The target is the immunity repressor.

Target sequence: MPQTYIKPTTTIEAYATYRLGRKVTVEEAATSLGLSRTQYWNRRTEEKIGADHVLRAAHYFGLNPVQALVEMGCIPLATLRECVAAWDAEWDAKD

Starting minibinder: SPLEELLDIFLRGLRSLLSVYRRGRRRREDPDEALERAFSDLASRARSFVSRHSADDEVLSFAASSMIEFAASLLRALRRAARA

Backbone model:
């Protein structure tokens, strides 16, 4: 079956900055992927940063990998919408 | 790459869980056993994949654990939604 994940809609450094509460540089993002700064920058420019990179960066920064996929927009919208609907029903049922 | 293959296992597993849930709703059937099987299959495939690619691959293991945990949370939500 072909993969159905989507490319991230934000940068690794922006997401990590948000989650860690400190500035994460382009150099740190490159390091998280085992790339030089130039290699990382080129891959970003060529839109070659994918969900596999998100998973690797999450490990490096100690972030939740699936949460990172969700928040960076890597999971197909239809799938994510159904997951949210299930959890909304769970929340309502707590009453 | 191994991470892309693991992600594919995960996304297929999520779609399977959701499909089982929707089918149970459409047919007015209790999907509980089918949901359990779909979750167990996802977990088994993810763990087997990591084992085949090296127990030392911390990135794969970390991702797989998070994926299984997420799927378990979804399973609980789908079971409760099915009974509502």
């Amino acid at each position: 079956m072909p993969q159905t994940y989507i490319k991230p809609t934000t940068t690794i450094e922006a997401y990590a900055t948000y989650r860690l509460g400190r500035k994460v540089t382009v150099e740190e993002a490159a390091t998280s992927l085992g790339l030089s700064r130039t290699q990382y920058w080129n891959r970003r420019t060529e839109e070659k940063i994918g969900a596999d990179h998100v998973l690797r960066a999450a490990h490096y920064f100690g972030l939740n990998p699936v949460q990172a996929l969700v928040e960076m927009g890597c999971i197909p919208l239809a799938t994510l919408r159904e997951c949210v609907a299930a959890w909304d029903a769970e929340w309502d049922a707590k009453d | 790459s191994p991470l892309e293959e693991l992600l594919d296992i995960f996304l297929r597993g999520l779609r399977s869980l959701l499909s089982v849930y929707r089918r149970g709703r459409r047919r007015r059937e209790d999907p509980d056993e089918a949901l359990e099987r779909a979750f167990s299959d996802l977990a088994s495939r993810a763990r087997s994949f990591v084992s085949r690619h090296s127990a030392d691959d911390e990135v794969l293991s970390f991702a797989a654990s998070s994926m299984i945990e997420f799927a378990a949370s979804l399973l609980r939500a789908l079971r409760r939604a099915a009974r509502a």

Every structure and binding outcome here comes from computational prediction, and none has been measured.

## Mutant 1: R12N+F62L+M67Y

In this model, R12N+F62L+M67Y appears to leave the binder far worse at binding than the starting sequence, which remains the working design. Originally, the binder's Arg12 hydrogen-bonds to the backbone of target Met1, Phe62 rests on target His59 and Pro65, and Met67 lies against target Leu55 and Val66. The mutant cannot be placed reliably on the target. A rigid tyrosine may fit poorly where a flexible methionine sat, but no swap can be singled out.

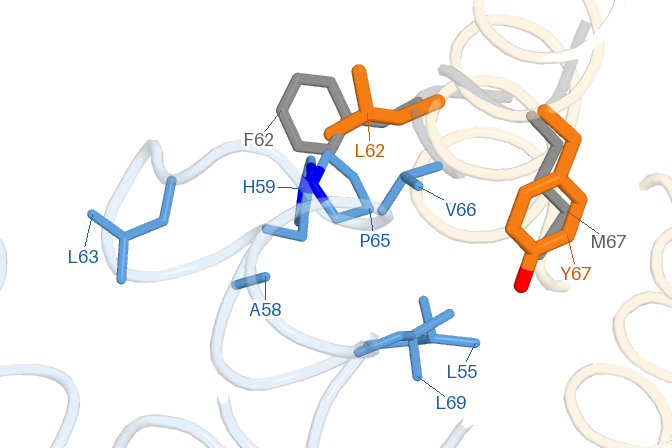
F62L and M67Y near target Leu55, His59, Pro65 and Val66, with old side chains gray, new ones orange and target residues blue. Only one of the repeated predictions is pictured each time, with dashes for its possible hydrogen bonds; the text follows the consensus of the predictions, so the two can differ.

## Mutant 2: F10W+L11E+R15Y

The modeling suggests that F10W+L11E+R15Y greatly loosens binding relative to the working design. On the binder's first helix, Phe10 originally meets target Val66, Leu11 grazes target Thr4, Tyr5 and Ile75, and Arg15 just reaches target Thr79. No dependable arrangement emerges after the swaps. Crowding by the larger ring, or a charge beside largely nonpolar side chains, could be responsible.

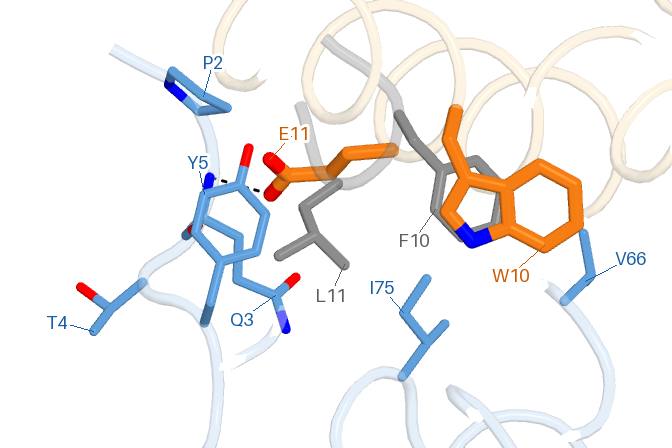
L11E and F10W with target Thr4, Tyr5, Val66 and Ile75.

## Mutant 3: D8W+R22K+S66L

Judged against the working design, the predicted hold of D8W+R22K+S66L is much looser. Before the swaps, binder Asp8 touches target Gln3, and Arg22 forms a salt bridge with target Glu82. Binder Ser66 sits against target Pro65 and hydrogen-bonds to Asn64 and the Val66 backbone. Leucine's side chain needs more room and cannot make those bonds, a plausible cost, though the mutant's placement is too uncertain to show it.

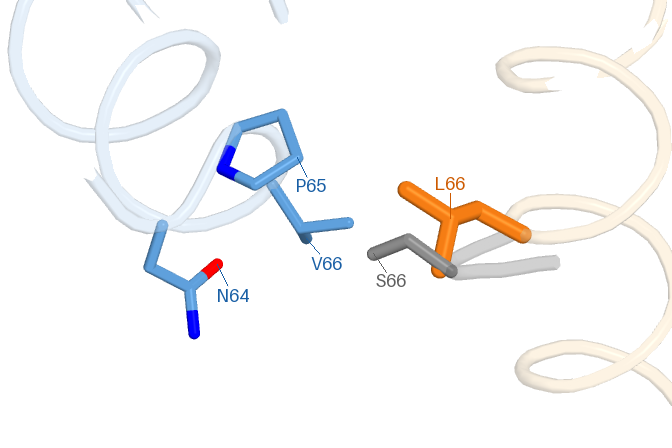
S66L with target Asn64, Pro65 and Val66.

## Mutant 4: S66Q+F70L+R80K

For S66Q+F70L+R80K, the computed affinity declines sharply. All three swaps fall on the binder's third helix, where Ser66 bonds to target Asn64 and Val66, Phe70 spans target Val66 and Trp87, and Arg80 pairs with target Glu90. Again there is no trustworthy bound geometry. Glutamine is polar but may be too long to stand in for serine, although losing the phenyl ring could matter as much.

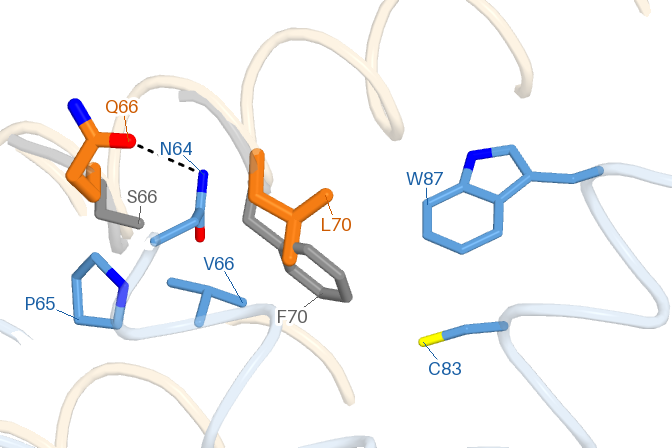
S66Q and F70L with target Asn64, Pro65, Val66 and Trp87.

## Mutant 5: L7M+L14I+A77T

The calculations indicate that L7M+L14I+A77T strongly disfavors complex formation. Binder Met7 keeps leucine's contact with target Tyr5 and adds Ala51 and Leu69, while Ile14, like Leu14, only brushes the target. Binder Thr77 keeps alanine's contact with target Trp87, reaches Ala86 and hydrogen-bonds to Glu90.

Elsewhere, binder Ala63 gains target Leu55, but Met67 loses target Val66 and Leu78 loses target Ala86. These exchanges do not explain so large a drop, and they show that added contacts need not mean a better design.

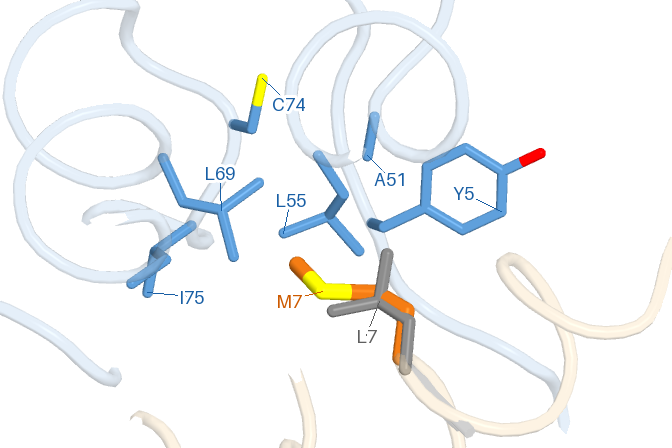
L7M with target Tyr5, Ala51, Leu55 and Leu69.

## Mutant 6: A77R

In this model, A77R appears to leave binding no better or worse. Binder Ala77 lies against target Trp87, whereas the arginine finds no lasting partner. The hydrogen bond from binder Glu4 to target Tyr5 also goes, as does the contact of binder Leu78 with target Ala86. These losses seem to cost little, and the working design is unchanged.

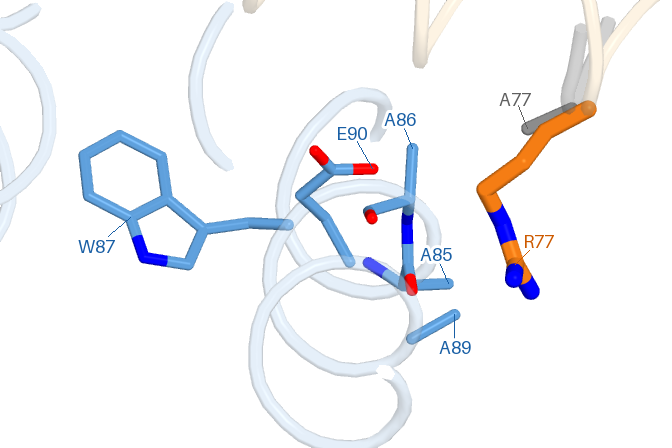
A77R near target Ala86, Trp87 and Glu90.

## Mutant 7: A81L

The modeled complex suggests that A81L leaves binding essentially unchanged. Binder Ala81 hardly reaches target Ala89, while leucine settles against both Ala86 and Ala89. Binder Leu11 gains target Thr4, but Asp8 loses target Gln3 and Leu78 loses target Ala86. The longer side chain may simply trade one contact for another, and it is not kept.

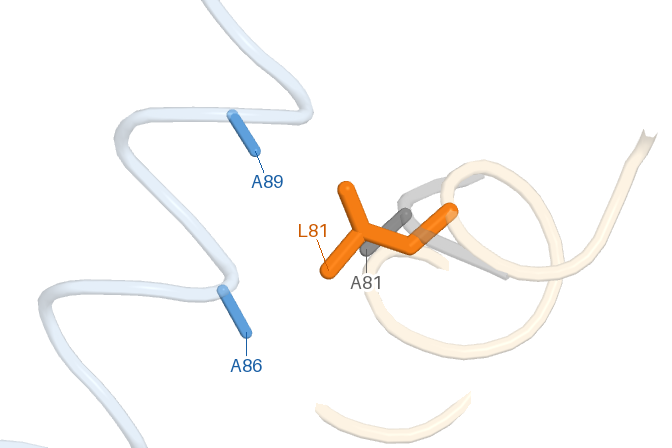
A81L with target Ala86 and Ala89.

## Mutant 8: F10H

Compared with the working design, F10H has a far looser predicted hold on the target. Binder Phe10 presses on target Val66, and with histidine there the complex has no well-defined arrangement. Because this swap comes alone, the effect belongs to position 10. Valine's side chain offers no hydrogen-bond partner, so the smaller, more polar ring probably suits it poorly.

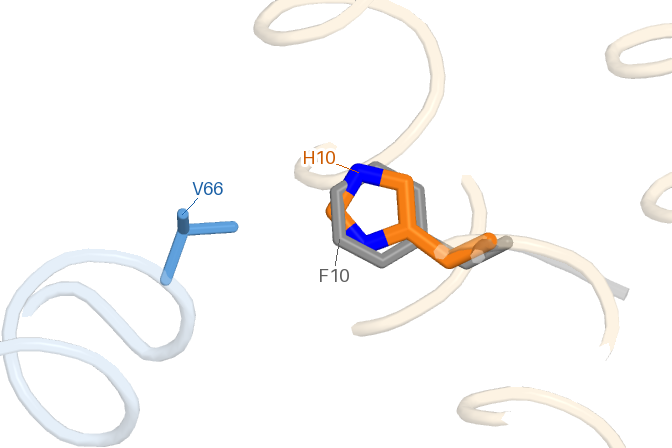
F10H beside target Val66.

## Mutant 9: L11I+E58P+A77R

For L11I+E58P+A77R, the predicted affinity improves, and this mutant becomes the working design. Where binder Leu11 only skimmed the surface, Ile11 nestles against target Ile75 and Pro76. Binder Pro58, like the glutamate before it, scarcely meets target His59, and Arg77 lies on target Trp87 as alanine did. Binder Val59 and Ala63 gain target Leu55, and Phe62 gains target Ala58, while Asp8 loses target Gln3 and Leu78 loses target Ala86.

Since A77R alone is neutral, the gain probably involves the other swaps. Isoleucine's branching may fit the target loop, and proline may help set the start of the third helix, but neither is tested alone.

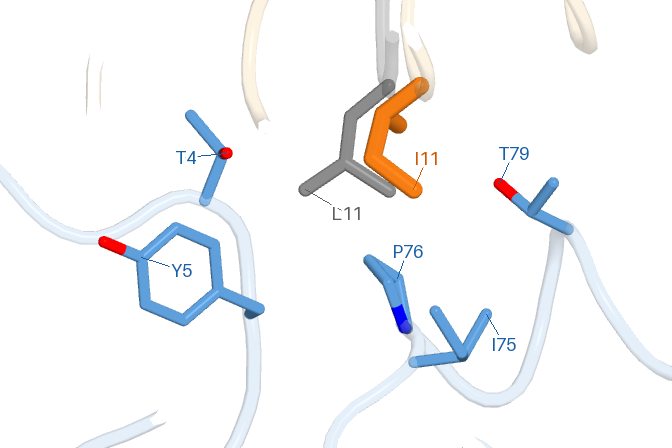
L11I with target Thr4, Tyr5, Ile75 and Pro76.

## Mutant 10: L7V

The calculations indicate that L7V favors complex formation, and the swap joins the working design. Binder Leu7 contacts target Tyr5, whereas valine also engages Ala51 and Leu55. Nearby, binder Asp8 gains a hydrogen bond to the backbone of target Thr4, and Ile11 closes onto target Tyr5. A shorter side chain reaching more partners suggests that it lets the first helix seat more snugly.

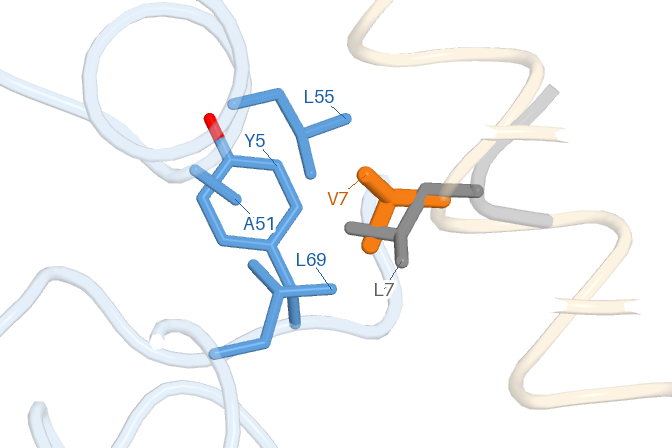
L7V with target Tyr5, Ala51 and Leu55.

## Mutant 11: F62E

In this model, F62E appears to make little difference to binding and is not carried forward. Binder Phe62 covers target Ala58, His59 and Pro65. Glutamate gives up Ala58, keeps the other two and hydrogen-bonds to His59. That polar interaction may offset the lost nonpolar surface.

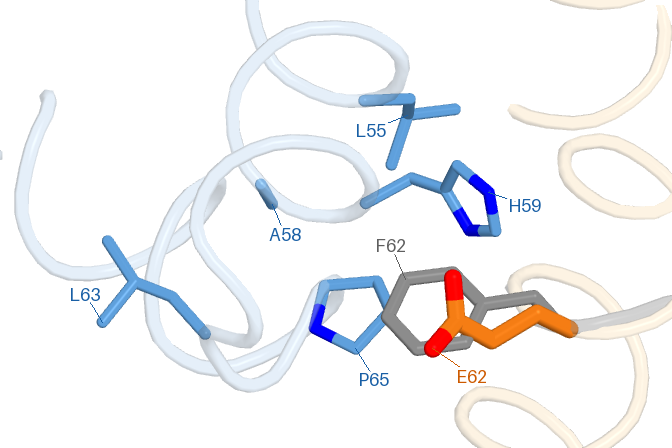
F62E with target Ala58, His59 and Pro65.

## Mutant 12: L74V

The modeled complex suggests that L74V does not appreciably change binding, so leucine stays. Binder Leu74 touches target Cys83 and Trp87, while the shorter valine reaches only Cys83. Contact with Trp87 from this position seems dispensable, perhaps because binder Phe70 and Arg77 also lie against that ring.

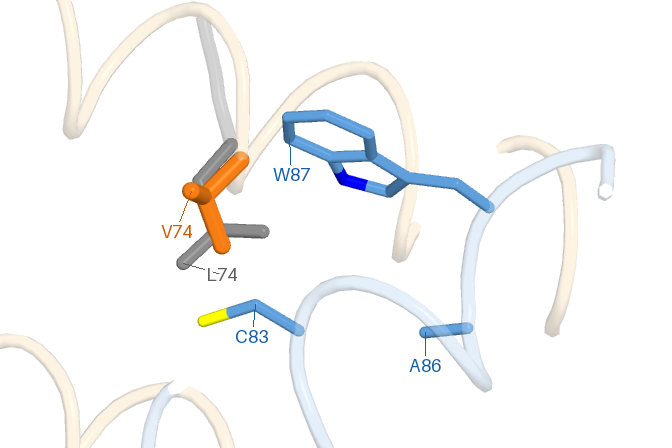
L74V with target Cys83, Ala86 and Trp87.

## Mutant 13: R12T+R22Y+R77N

Judged against the working design, the computed hold of R12T+R22Y+R77N is neither firmer nor looser, and the swaps are not kept. Binder Arg12 by now only brushes the target, as does threonine. Binder Tyr22 replaces the salt bridge to target Glu82 with simple packing, and Asn77 keeps the contact with target Trp87. None of these arginines looks essential, although opposing effects could cancel.

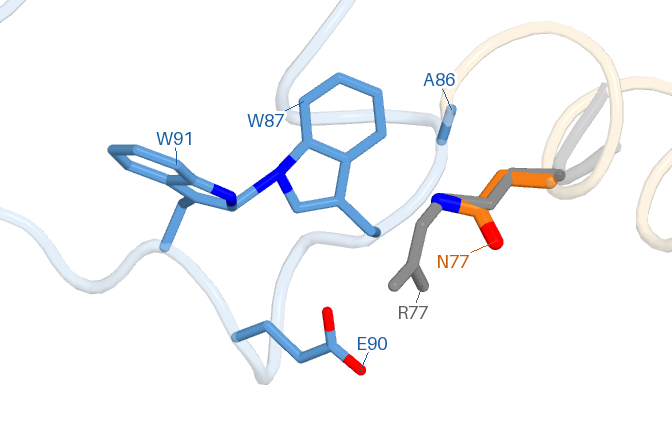
R77N with target Ala86, Trp87, Glu90 and Trp91.

## Mutant 14: S1N+L3A+R15E

For S1N+L3A+R15E, the predicted affinity declines. Binder Asn1 gains a hydrogen bond to target Asp52, which serine only grazed. However, binder Ala3 keeps target Asp52 while losing leucine's reach to Leu55, and Glu15 lacks arginine's hydrogen bond to target Thr79. Binder Asp8 also loses its bond to the target Thr4 backbone, and Phe62 parts from target Ala58. Together these losses apparently outweigh the new bond.

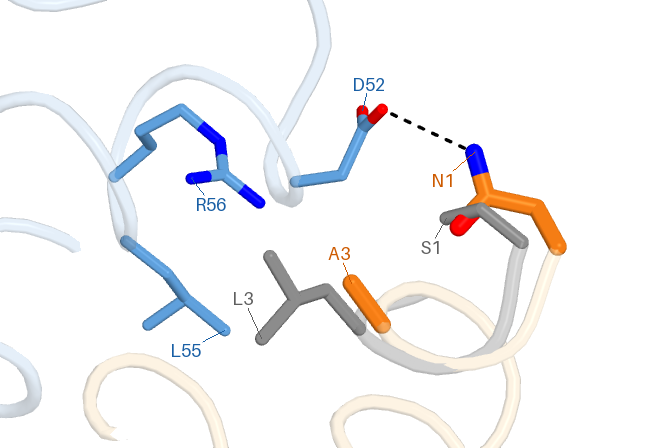
L3A and S1N with target Asp52, Leu55 and Arg56.

## Mutant 15: I11H

The calculations indicate that I11H disfavors complex formation. Binder Ile11 bridges two target loop segments, touching Thr4 and Tyr5 in one and Ile75 and Pro76 in the other. Histidine keeps only Pro76 of these and hydrogen-bonds to target Thr79. Binder Glu4 and Asp8 lose hydrogen bonds to target Tyr5 and the Thr4 backbone, respectively, and Val7 leaves target Leu55. The polar ring seems to unseat this stretch of helix.

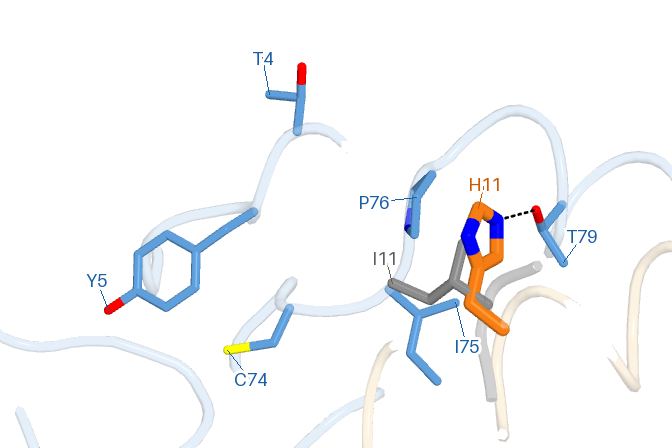
I11H with target Thr4, Tyr5, Ile75, Pro76 and Thr79.

## Mutant 16: L74A

In this model, L74A appears to leave the binder about as good at binding as before, and the working design stands. Binder Leu74 touches target Cys83 and Trp87, while alanine makes no consistent contact. Taken with L74V, this suggests that the side chain contributes little despite lying in the interface.

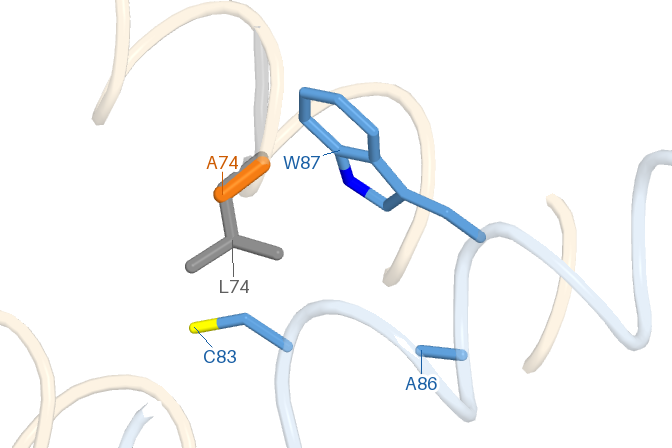
L74A with target Cys83, Ala86 and Trp87.

## The resulting design

The best design overall carries L7V+L11I+E58P+A77R. It is predicted to bind far better than the starting minibinder, and its interface is modeled with confidence.

Final sequence: SPLEELVDIFIRGLRSLLSVYRRGRRRREDPDEALERAFSDLASRARSFVSRHSADDPVLSFAASSMIEFAASLLRRLRRAARA

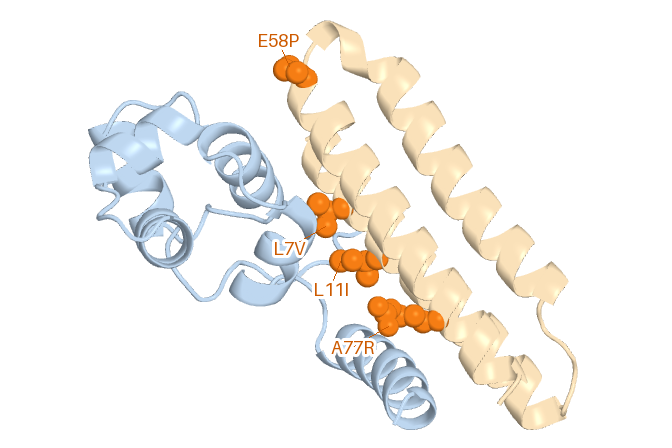
The whole final complex, with the target pale blue, the binder pale orange and the side chains changed from the start as orange spheres.

## What this target wants

The predictions favor a largely nonpolar face built from the binder's first and third helices. On the first, they favor compact, branched side chains: Val7 against target Tyr5, Ala51 and Leu55, and Ile11 between target Tyr5, Ile75 and Pro76. Phe10 on target Val66 and Ile75 completes this patch. Leu3 and the hydrogen bonds from Glu4, Asp8 and Arg15 appear to support it.

On the third helix, the predictions favor keeping a small Ser66 beside target Pro65, Met67 on target Val66, and Phe70 across target Val66 and Trp87, though this evidence comes only from combined swaps. Binder positions 62, 74, 77 and 81 each tolerate a substantial change.

The clearest thing to avoid is histidine at binder position 10 or 11, and by inference other polar side chains there. Added bulk at binder position 66 and a long side chain at position 7 are also suspect. In these models, a new hydrogen bond is no assurance of a better design when nonpolar packing is lost alongside it.